# Substitutions in a minibinder against a PIN family toxin

The target was a putative toxin-antitoxin system toxin component of the PIN family, from an Anaerolineae bacterium.

Target sequence: MEIVALIDTNVWVSALINPHGFPAKTRDAWLAGRYKIVVSKPLLEELEDVLHRPRIQQKFGVTEAQAEELLLLITERATPVEISGELHLCRDPRDNCWKQPSSAVATRIVSRDEDITRDQELLAQLKKRRIKAVTVSRFLAELEE

Starting binder: DEFDEYYRFLLRRLRKYLPNPETRRIIREEFRRFRERMRRQGEGLSSEQLFIAFIEFLRELRRELKRQ

Here is the predicted structure of the unmutated complex.
């Protein structure tokens, strides 16, 4: 079965901040072709906005070139999808999170946010659509299987 | 408007091609044509469908520019 993942914005950002952590390994597995990703308009807009914040660039040393390289790769390789408005994946209004994966395409949601990966009501709704919401470390362990 | 946002996104992804005036002209002309095509279909096209079409358009345009 092909793994198709929606990768949460904070995982992508963390991959650029720490190239040796689990988020970076998740990006590297994607680049190596071990799974496919989807992207929605809100997710891509959020990622672009966050990566261009001065704090991300100044405090963590993420360069404009690194941000643009990642955005180009995602734009080139990700499957653009329409996201259902019936799934609410982000509970924090400050995140501008519009991640509502289509059940016909994504089989995984990969997040660092325990509000997503531990929310039993959300997990039950995702399970009906055959989608697993997993942490980064759990996702990587799954790819090794 | 929504197309202005898409054009800015396009220019950021194609930044390395912008110094060349001929390539800039191609980008502008191709986006104008894309915009006109989408507006002709716009009454039946959702914002998400436009996004999908835009991503495909951007990919095609990048492939064309690489052949230069």
């Amino acid at each position: 079965m092909e793994i198709v993942a929606l990768i949460d914005t904070n995982v992508w950002v963390s991959a650029l901040i720490n190239p040796h952590g689990f988020p970076a390994k998740t990006r590297d597995a994607w680049l190596a072709g071990r799974y496919k990703i989807v992207v929605s308009k809100p997710l891509l807009e959020e990622l672009e906005d966050v990566l261009h914040r001065p704090r991300i660039q100044q405090k963590f040393g993420v360069t404009e070139a690194q941000a643009e390289e990642l955005l180009l790769l995602i734009t080139e390789r990700a499957t653009p999808v329409e996201i259902s408005g019936e799934l609410h994946l982000c509970r924090d209004p400050r995140d501008n999170c519009w991640k509502q994966p289509s059940s016909a395409v994504a089989t995984r949601i990969v997040s660092r946010d325990e509000d997503i990966t531990r929310d039993q009501e959300l997990l039950a709704q995702l399970k009906k659509r055959r989608i697993k919401a997993v942490t980064v470390s759990r996702f990587l362990a799954e790819l090794e299987e | 408007d929504e197309f202005d946002e898409y054009y800015r996104f396009l220019l950021r992804r194609l930044r390395k091609y912008l110094p060349n005036p001929e390539t800039r002209r191609i980008i502008r002309e191709e986006f104008r044509r894309f915009r006109e095509r989408m507006r002709r279909q716009g009454e039946g096209l959702s914002s998400e469908q436009l996004f999908i079409a835009f991503i495909e358009f951007l990919r095609e345009l990048r492939r064309e520019l690489k052949r230069q």

All structures and changes in binding were predicted, not measured.

## 1. R to Y at position 12, F to Y at position 51

Binder R12 formed a salt bridge with target E48, and binder F51 lay against target V39, S40, K41, L44 and P80. The double mutant was predicted to stick far less well than the starting design, the current lead. No reliable pose emerged, and neither substitution could be blamed alone.

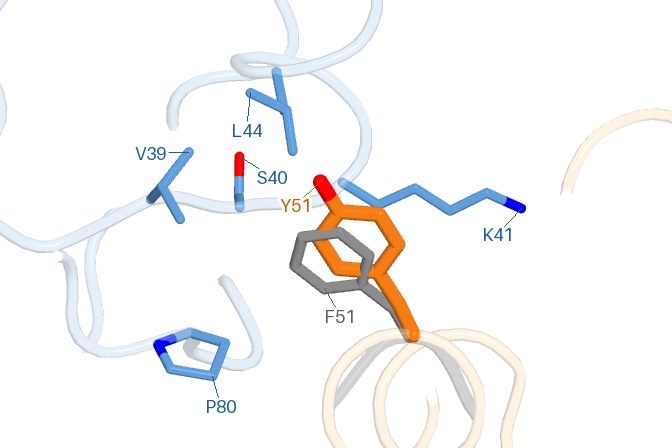
F to Y at position 51, overlaid on the earlier pose near V39, L44 and P80, with the old side chain gray, the new one orange and target residues blue. Only one of the repeated predictions is pictured each time, with dashes for its possible hydrogen bonds; a bond that most other predictions lack is treated as absent in the text.

## 2. R to K at position 13

Binder R13 paired with target E48 and E68 and rested on L71 and L72. The predicted binding verdict was much worse, with no dependable pose. Lysine kept the charge, so charge alone apparently did not satisfy this site.

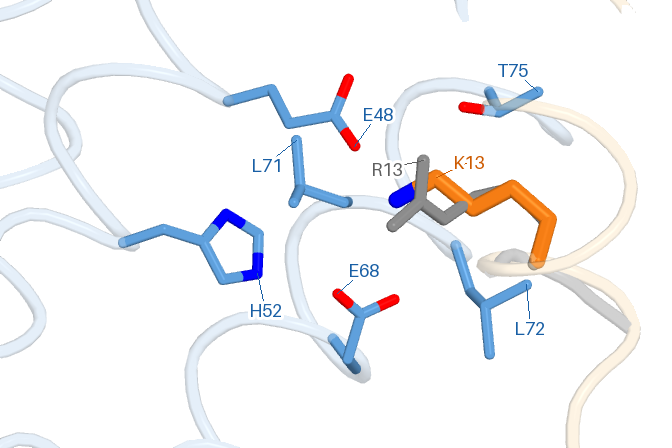
R to K at position 13, overlaid on the earlier pose near target E48, E68, L71 and L72.

## 3. R to K at position 12, E to R at position 56

Binder R12 bridged to target E48, while binder E56 had no lasting target contact. In the model, this mutant looked like a step backward. K12 kept the bridge and R56 found no partner, but binder R15 lost its salt bridge to target E64. The responsible substitution was unclear.

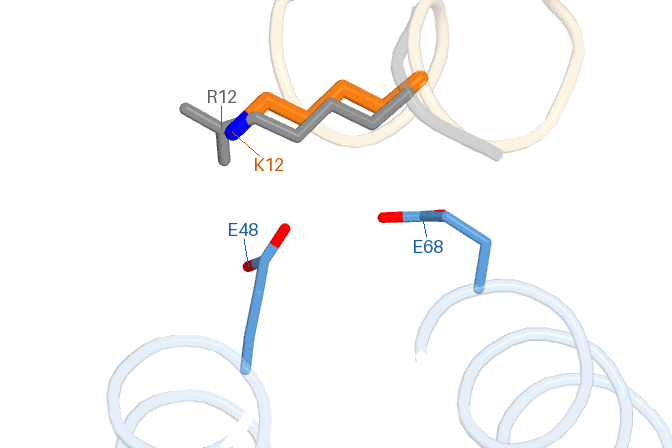
R to K at position 12, with target E48 and E68.

## 4. F to Y at position 9

Binder F9 packed against target L44 and E48. The predicted interaction suffered badly, and the mutant could not be placed with confidence. The added hydroxyl may have crowded this spot.

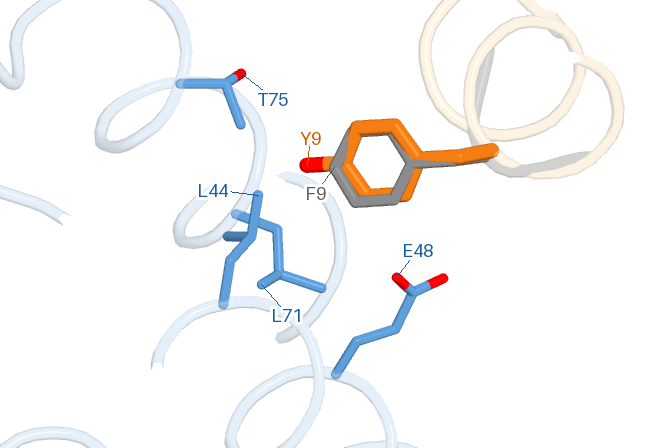
F to Y at position 9, with target L44, E48, L71 and T75.

## 5. R to K at position 13, R to H at position 62

Binder R13 spanned target E48, E68, L71 and L72, while binder R62 lay on target L72 and paired with E76. The mutant was expected to hold on far more loosely than the current lead, and its pose was uncertain. K13 had done the same alone, so histidine's effect remained unknown.

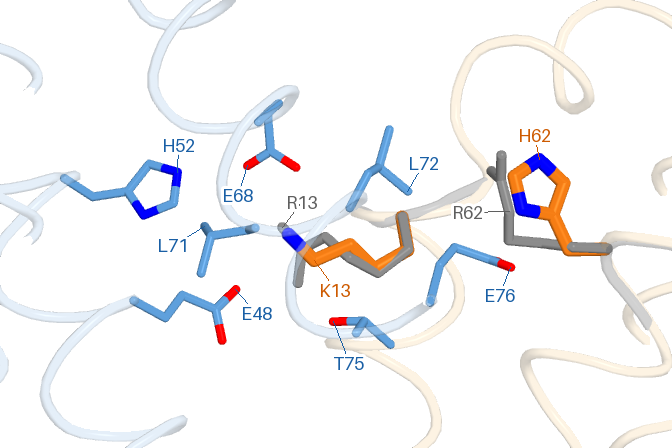
R to K at position 13 and R to H at position 62, overlaid on the earlier pose near target E48, E68, L72 and E76.

## 6. R to E at position 62

This substitution reversed the charge of binder R62, the partner of target E76 and neighbor of L72. It was predicted to be highly detrimental to binding. No trustworthy pose was found, plausibly because attraction to E76 became repulsion.

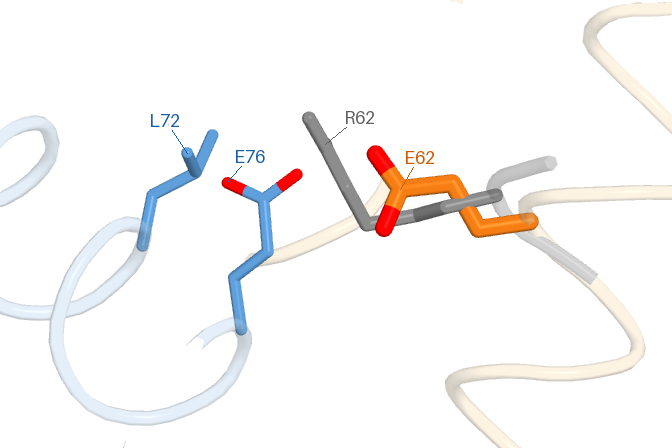
R to E at position 62, with target L72 and E76.

## 7. E to D at position 48

The binder's own E48, in helix 3, leaned on target E82. The mutant was predicted to stick better and became the current lead. D48 still touched E82, despite their like charges, and added a hydrogen bond to the backbone of target I83. The shorter side chain probably positioned its carboxylate better for that loop.

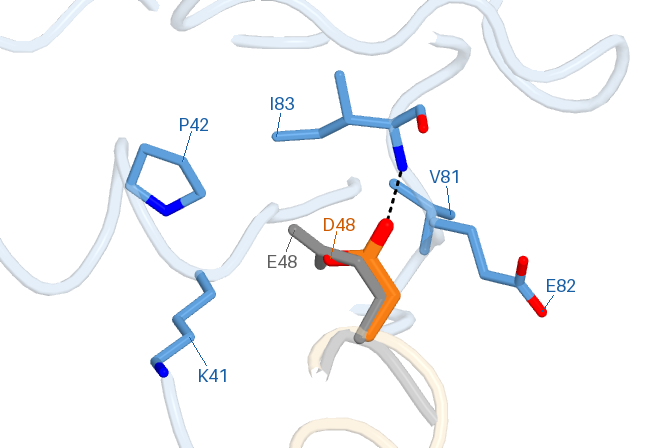
E to D at binder position 48, with target V81, E82 and I83.

## 8. E to R at position 5, F to T at position 9

In helix 1, binder E5 sat near the like-charged target E45, and binder F9 touched target L44 and E48. The computed binding verdict was an improvement, and both substitutions joined the current lead.

R5 lay along target E45 and formed salt bridges with it and D49. T9 only grazed target E48, while binder R12 gained contact with target H52. Turning repulsion into attraction plausibly helped, although neither substitution was tested alone.

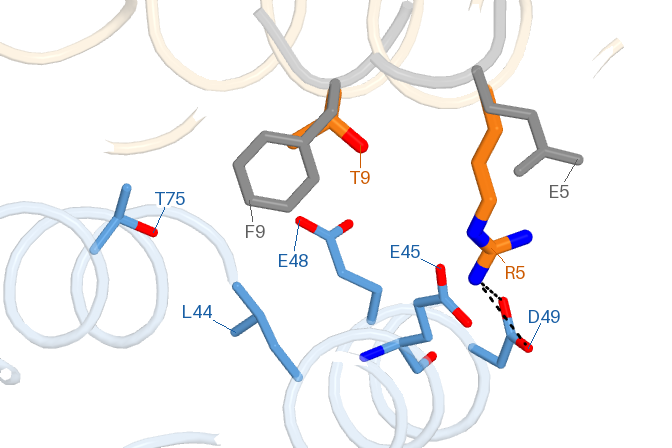
E to R at position 5 and F to T at position 9, with target L44, E45, E48 and D49.

## 9. T to S at position 23, R to E at position 24

Binder T23 and R24, in helix 2, made no persistent target contact. The mutant looked like a wash in the prediction, and the current lead stayed. The new residues also found no partners, which probably explained the tolerance.

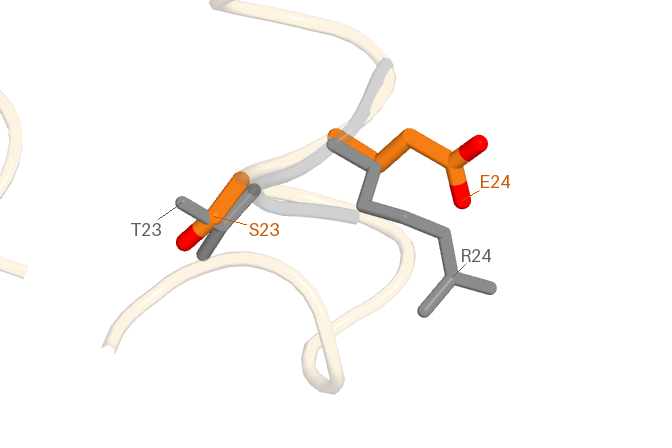
T to S at position 23 and R to E at position 24, with no target residue near enough to draw.

## 10. F to W at position 51, I to V at position 55

Binder F51 covered target V39, S40, K41, L44 and P80, and binder I55 also rested on P80. The modelled interaction suffered. W51 kept the same neighbors, but V55 only brushed target T75 and P80, and binder R15 lost its bridge to target E64. Valine may have been too short to pack well.

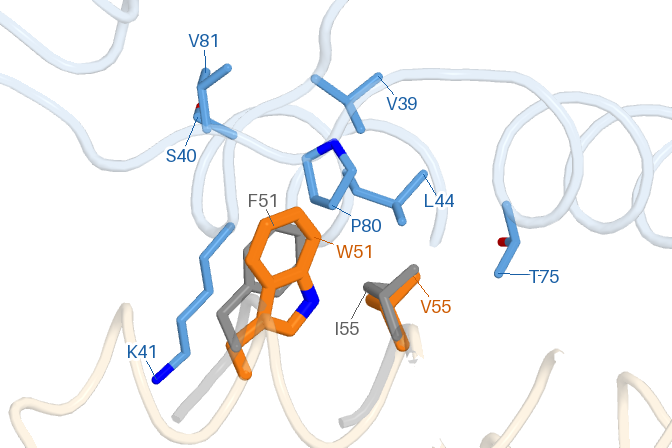
F to W at position 51 and I to V at position 55, with target V39, L44, T75 and P80.

## 11. F to W at position 51

This time binder F51 was replaced alone, on its patch around target L44 and P80. The mutant was predicted to hold on about as tightly as the current lead and was not kept. W51 preserved the contacts, suggesting room for a larger ring and implicating V55, alone or in combination, in the previous loss.

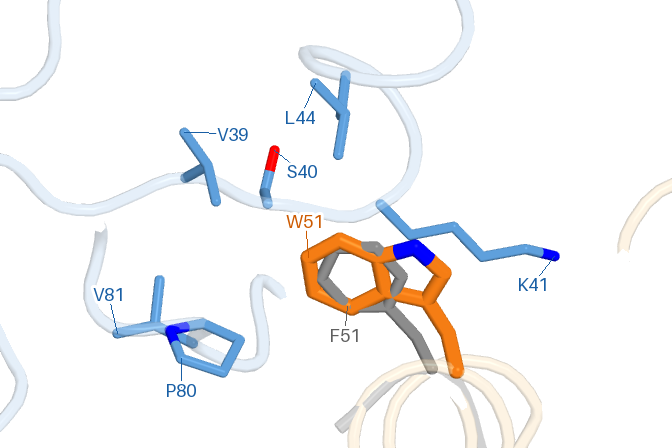
F to W at position 51, with target V39, S40, K41, L44 and P80.

## 12. R to K at position 13

Binder R13, which contacted target E48, E68, L71 and L72, was now replaced in the updated lead. Lysine was predicted to be strongly detrimental to binding. K13 kept those contacts and binder R12 gained a bridge to target E68, but binder R5 lost its packing on target E45 and its bridge to D49. These shifts did not readily explain so large a drop.

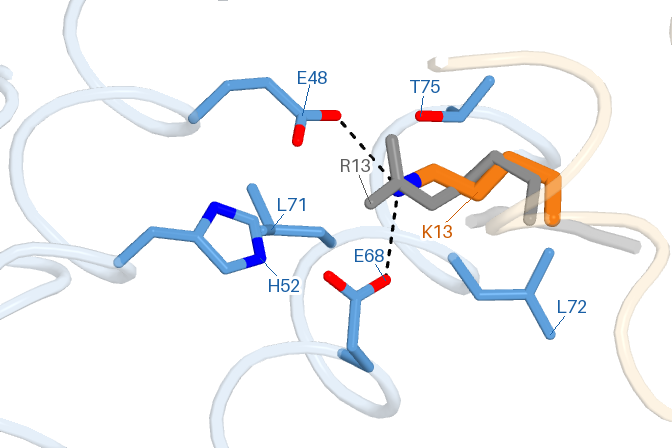
R to K at position 13, with target E48, E68, L71 and L72.

## 13. E to R at position 2, I to E at position 52

Binder E2 paired with target K41, and binder I52 sat against target P80 and V81. The mutant was expected to stick far worse than the current lead and had no convincing pose. Either arginine facing a lysine or glutamate on a nonpolar patch could have been responsible.

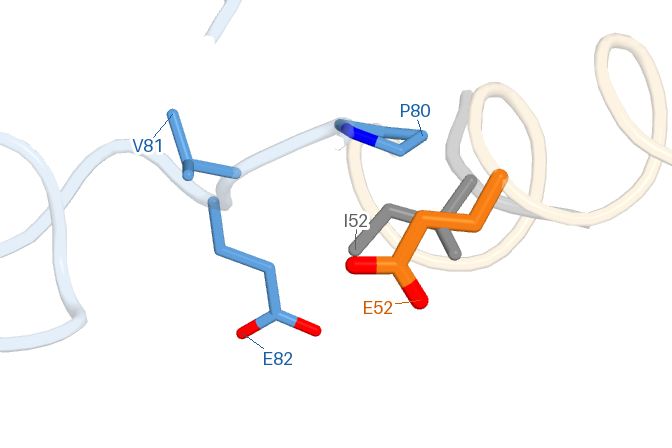
I to E at position 52, with target P80, V81 and E82.

## 14. S to Y at position 47

Binder S47 made only glancing contact with target K41. By the computed verdict, binding worsened. Y47 packed against K41, while binder R15 lost its bridge to target E64. The rigid ring may have nudged the binder out of position.

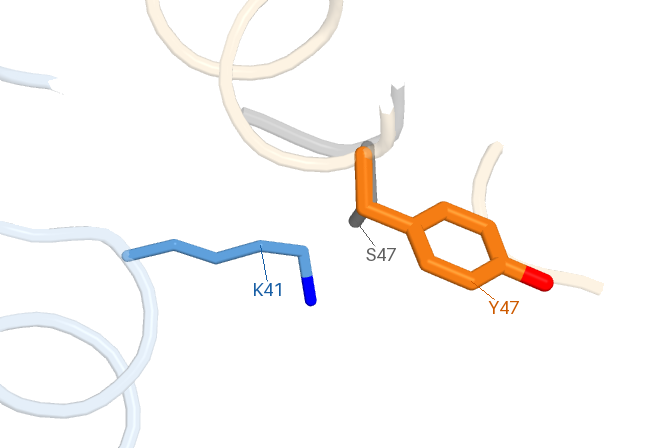
S to Y at position 47, with target K41.

## 15. E to A at position 36

Binder E36, in helix 2, had no stable partner on the target. In the model the mutant looked no better or worse, and it was not adopted. A36 had no partner either. The bridge from binder R15 to target E64 vanished here too, so its loss alone probably did not explain earlier setbacks.

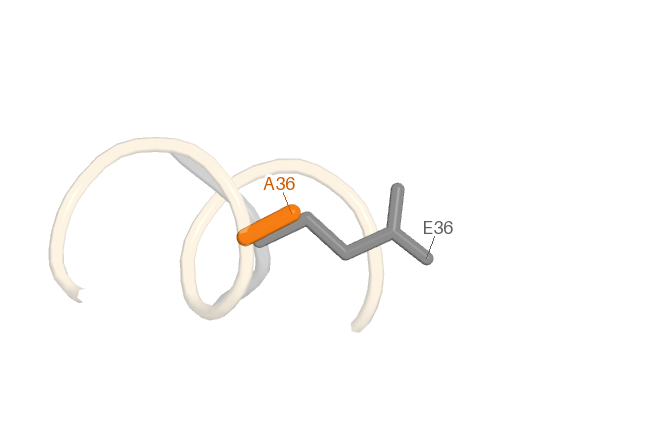
E to A at position 36, with no target residue within drawing range.

## 16. F to Y at position 51

Binder F51, set against target V39, S40, K41, L44 and P80, gained a hydroxyl. The predicted interaction suffered severely. Y51 retained only K41 and L44, and binder R5 lost its bridge to target D49. Since the larger tryptophan was tolerated, the likely problem was burying a polar group at the ring's tip.

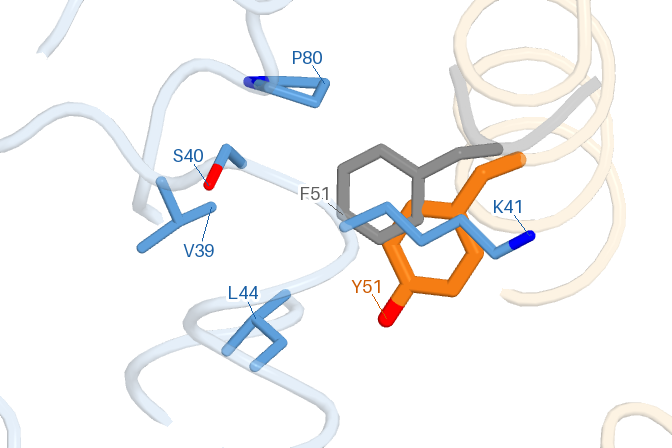
F to Y at position 51, with target V39, S40, K41, L44 and P80.

## 17. S to Q at position 47

Binder S47 scarcely reached target K41. With glutamine, the binder was predicted to hold on about as tightly as the current lead, which stayed unchanged. Q47 packed against K41, perhaps fitting more flexibly than tyrosine, but the added contact brought no evident gain.

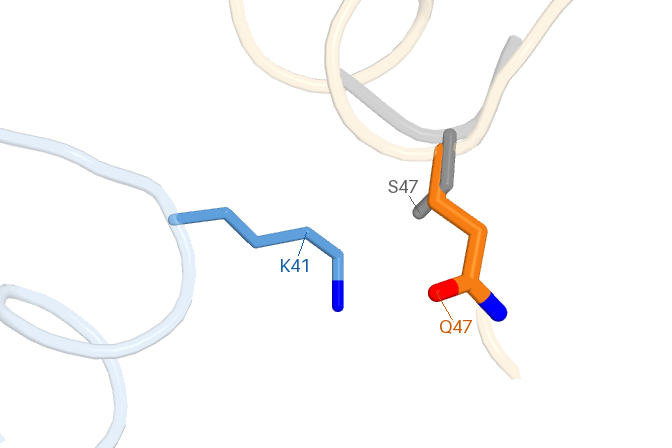
S to Q at position 47, with target K41.

## 18. R to I at position 13

Binder R13 combined salt bridges to target E48 and E68 with packing on L71 and L72. Isoleucine was predicted to be beneficial for binding, and the mutant became the current lead.

I13 gave up the bridges and nestled against target L71, L72 and T75. Target E48 gained a salt bridge from binder R5, plus a hydrogen bond and closer packing from binder T9. A compact hydrophobic side chain apparently suited the leucines better than arginine or lysine, with neighboring residues serving E48 instead.

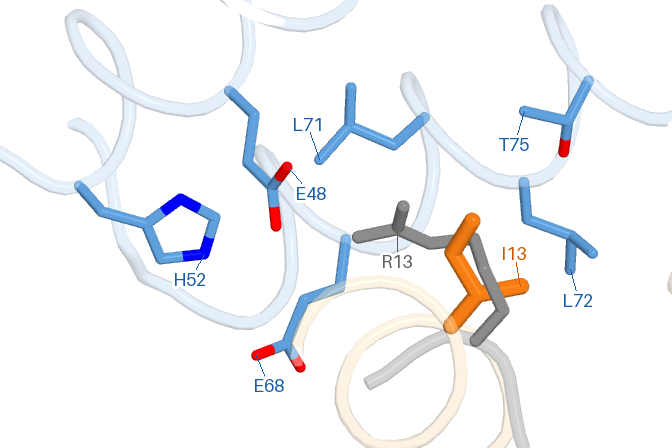
R to I at position 13, with target E48, E68, L71, L72 and T75.

## What the target wanted from a binder

The best design carried E to R at position 5, F to T at position 9, R to I at position 13 and E to D at position 48. It was predicted to bind far better than the start, with a confidently modelled interface.

Final binder: DEFDRYYRTLLRILRKYLPNPETRRIIREEFRRFRERMRRQGEGLSSDQLFIAFIEFLRELRRELKRQ

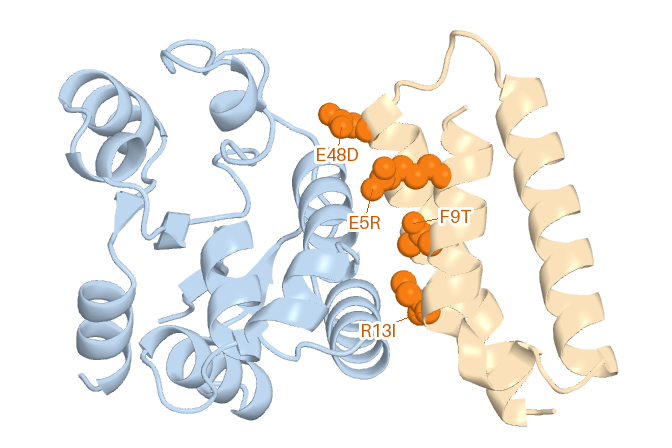
The final complex, with the target pale blue, the binder pale orange and the substituted side chains as orange spheres.

On binder helix 1, the predictions favored R5 and R12 facing the acidic target residues E45, E48 and D49, a small polar T9 alongside, and hydrophobic I13 on target L71, L72 and T75. Binder E2 complemented target K41.

On helix 3, they favored a short acid at position 48 for the target I83 backbone, phenylalanine or tryptophan at 51, isoleucines at 52 and 55 over target P80, and arginine at 62 for target E76. Binder L58 and R59 also contacted the target around T75 but were never varied.

The predictions argued against tyrosine at binder positions 9, 47 and 51, lysine at 13 and glutamate at 62, while the substitutions tried in helix 2 made little difference.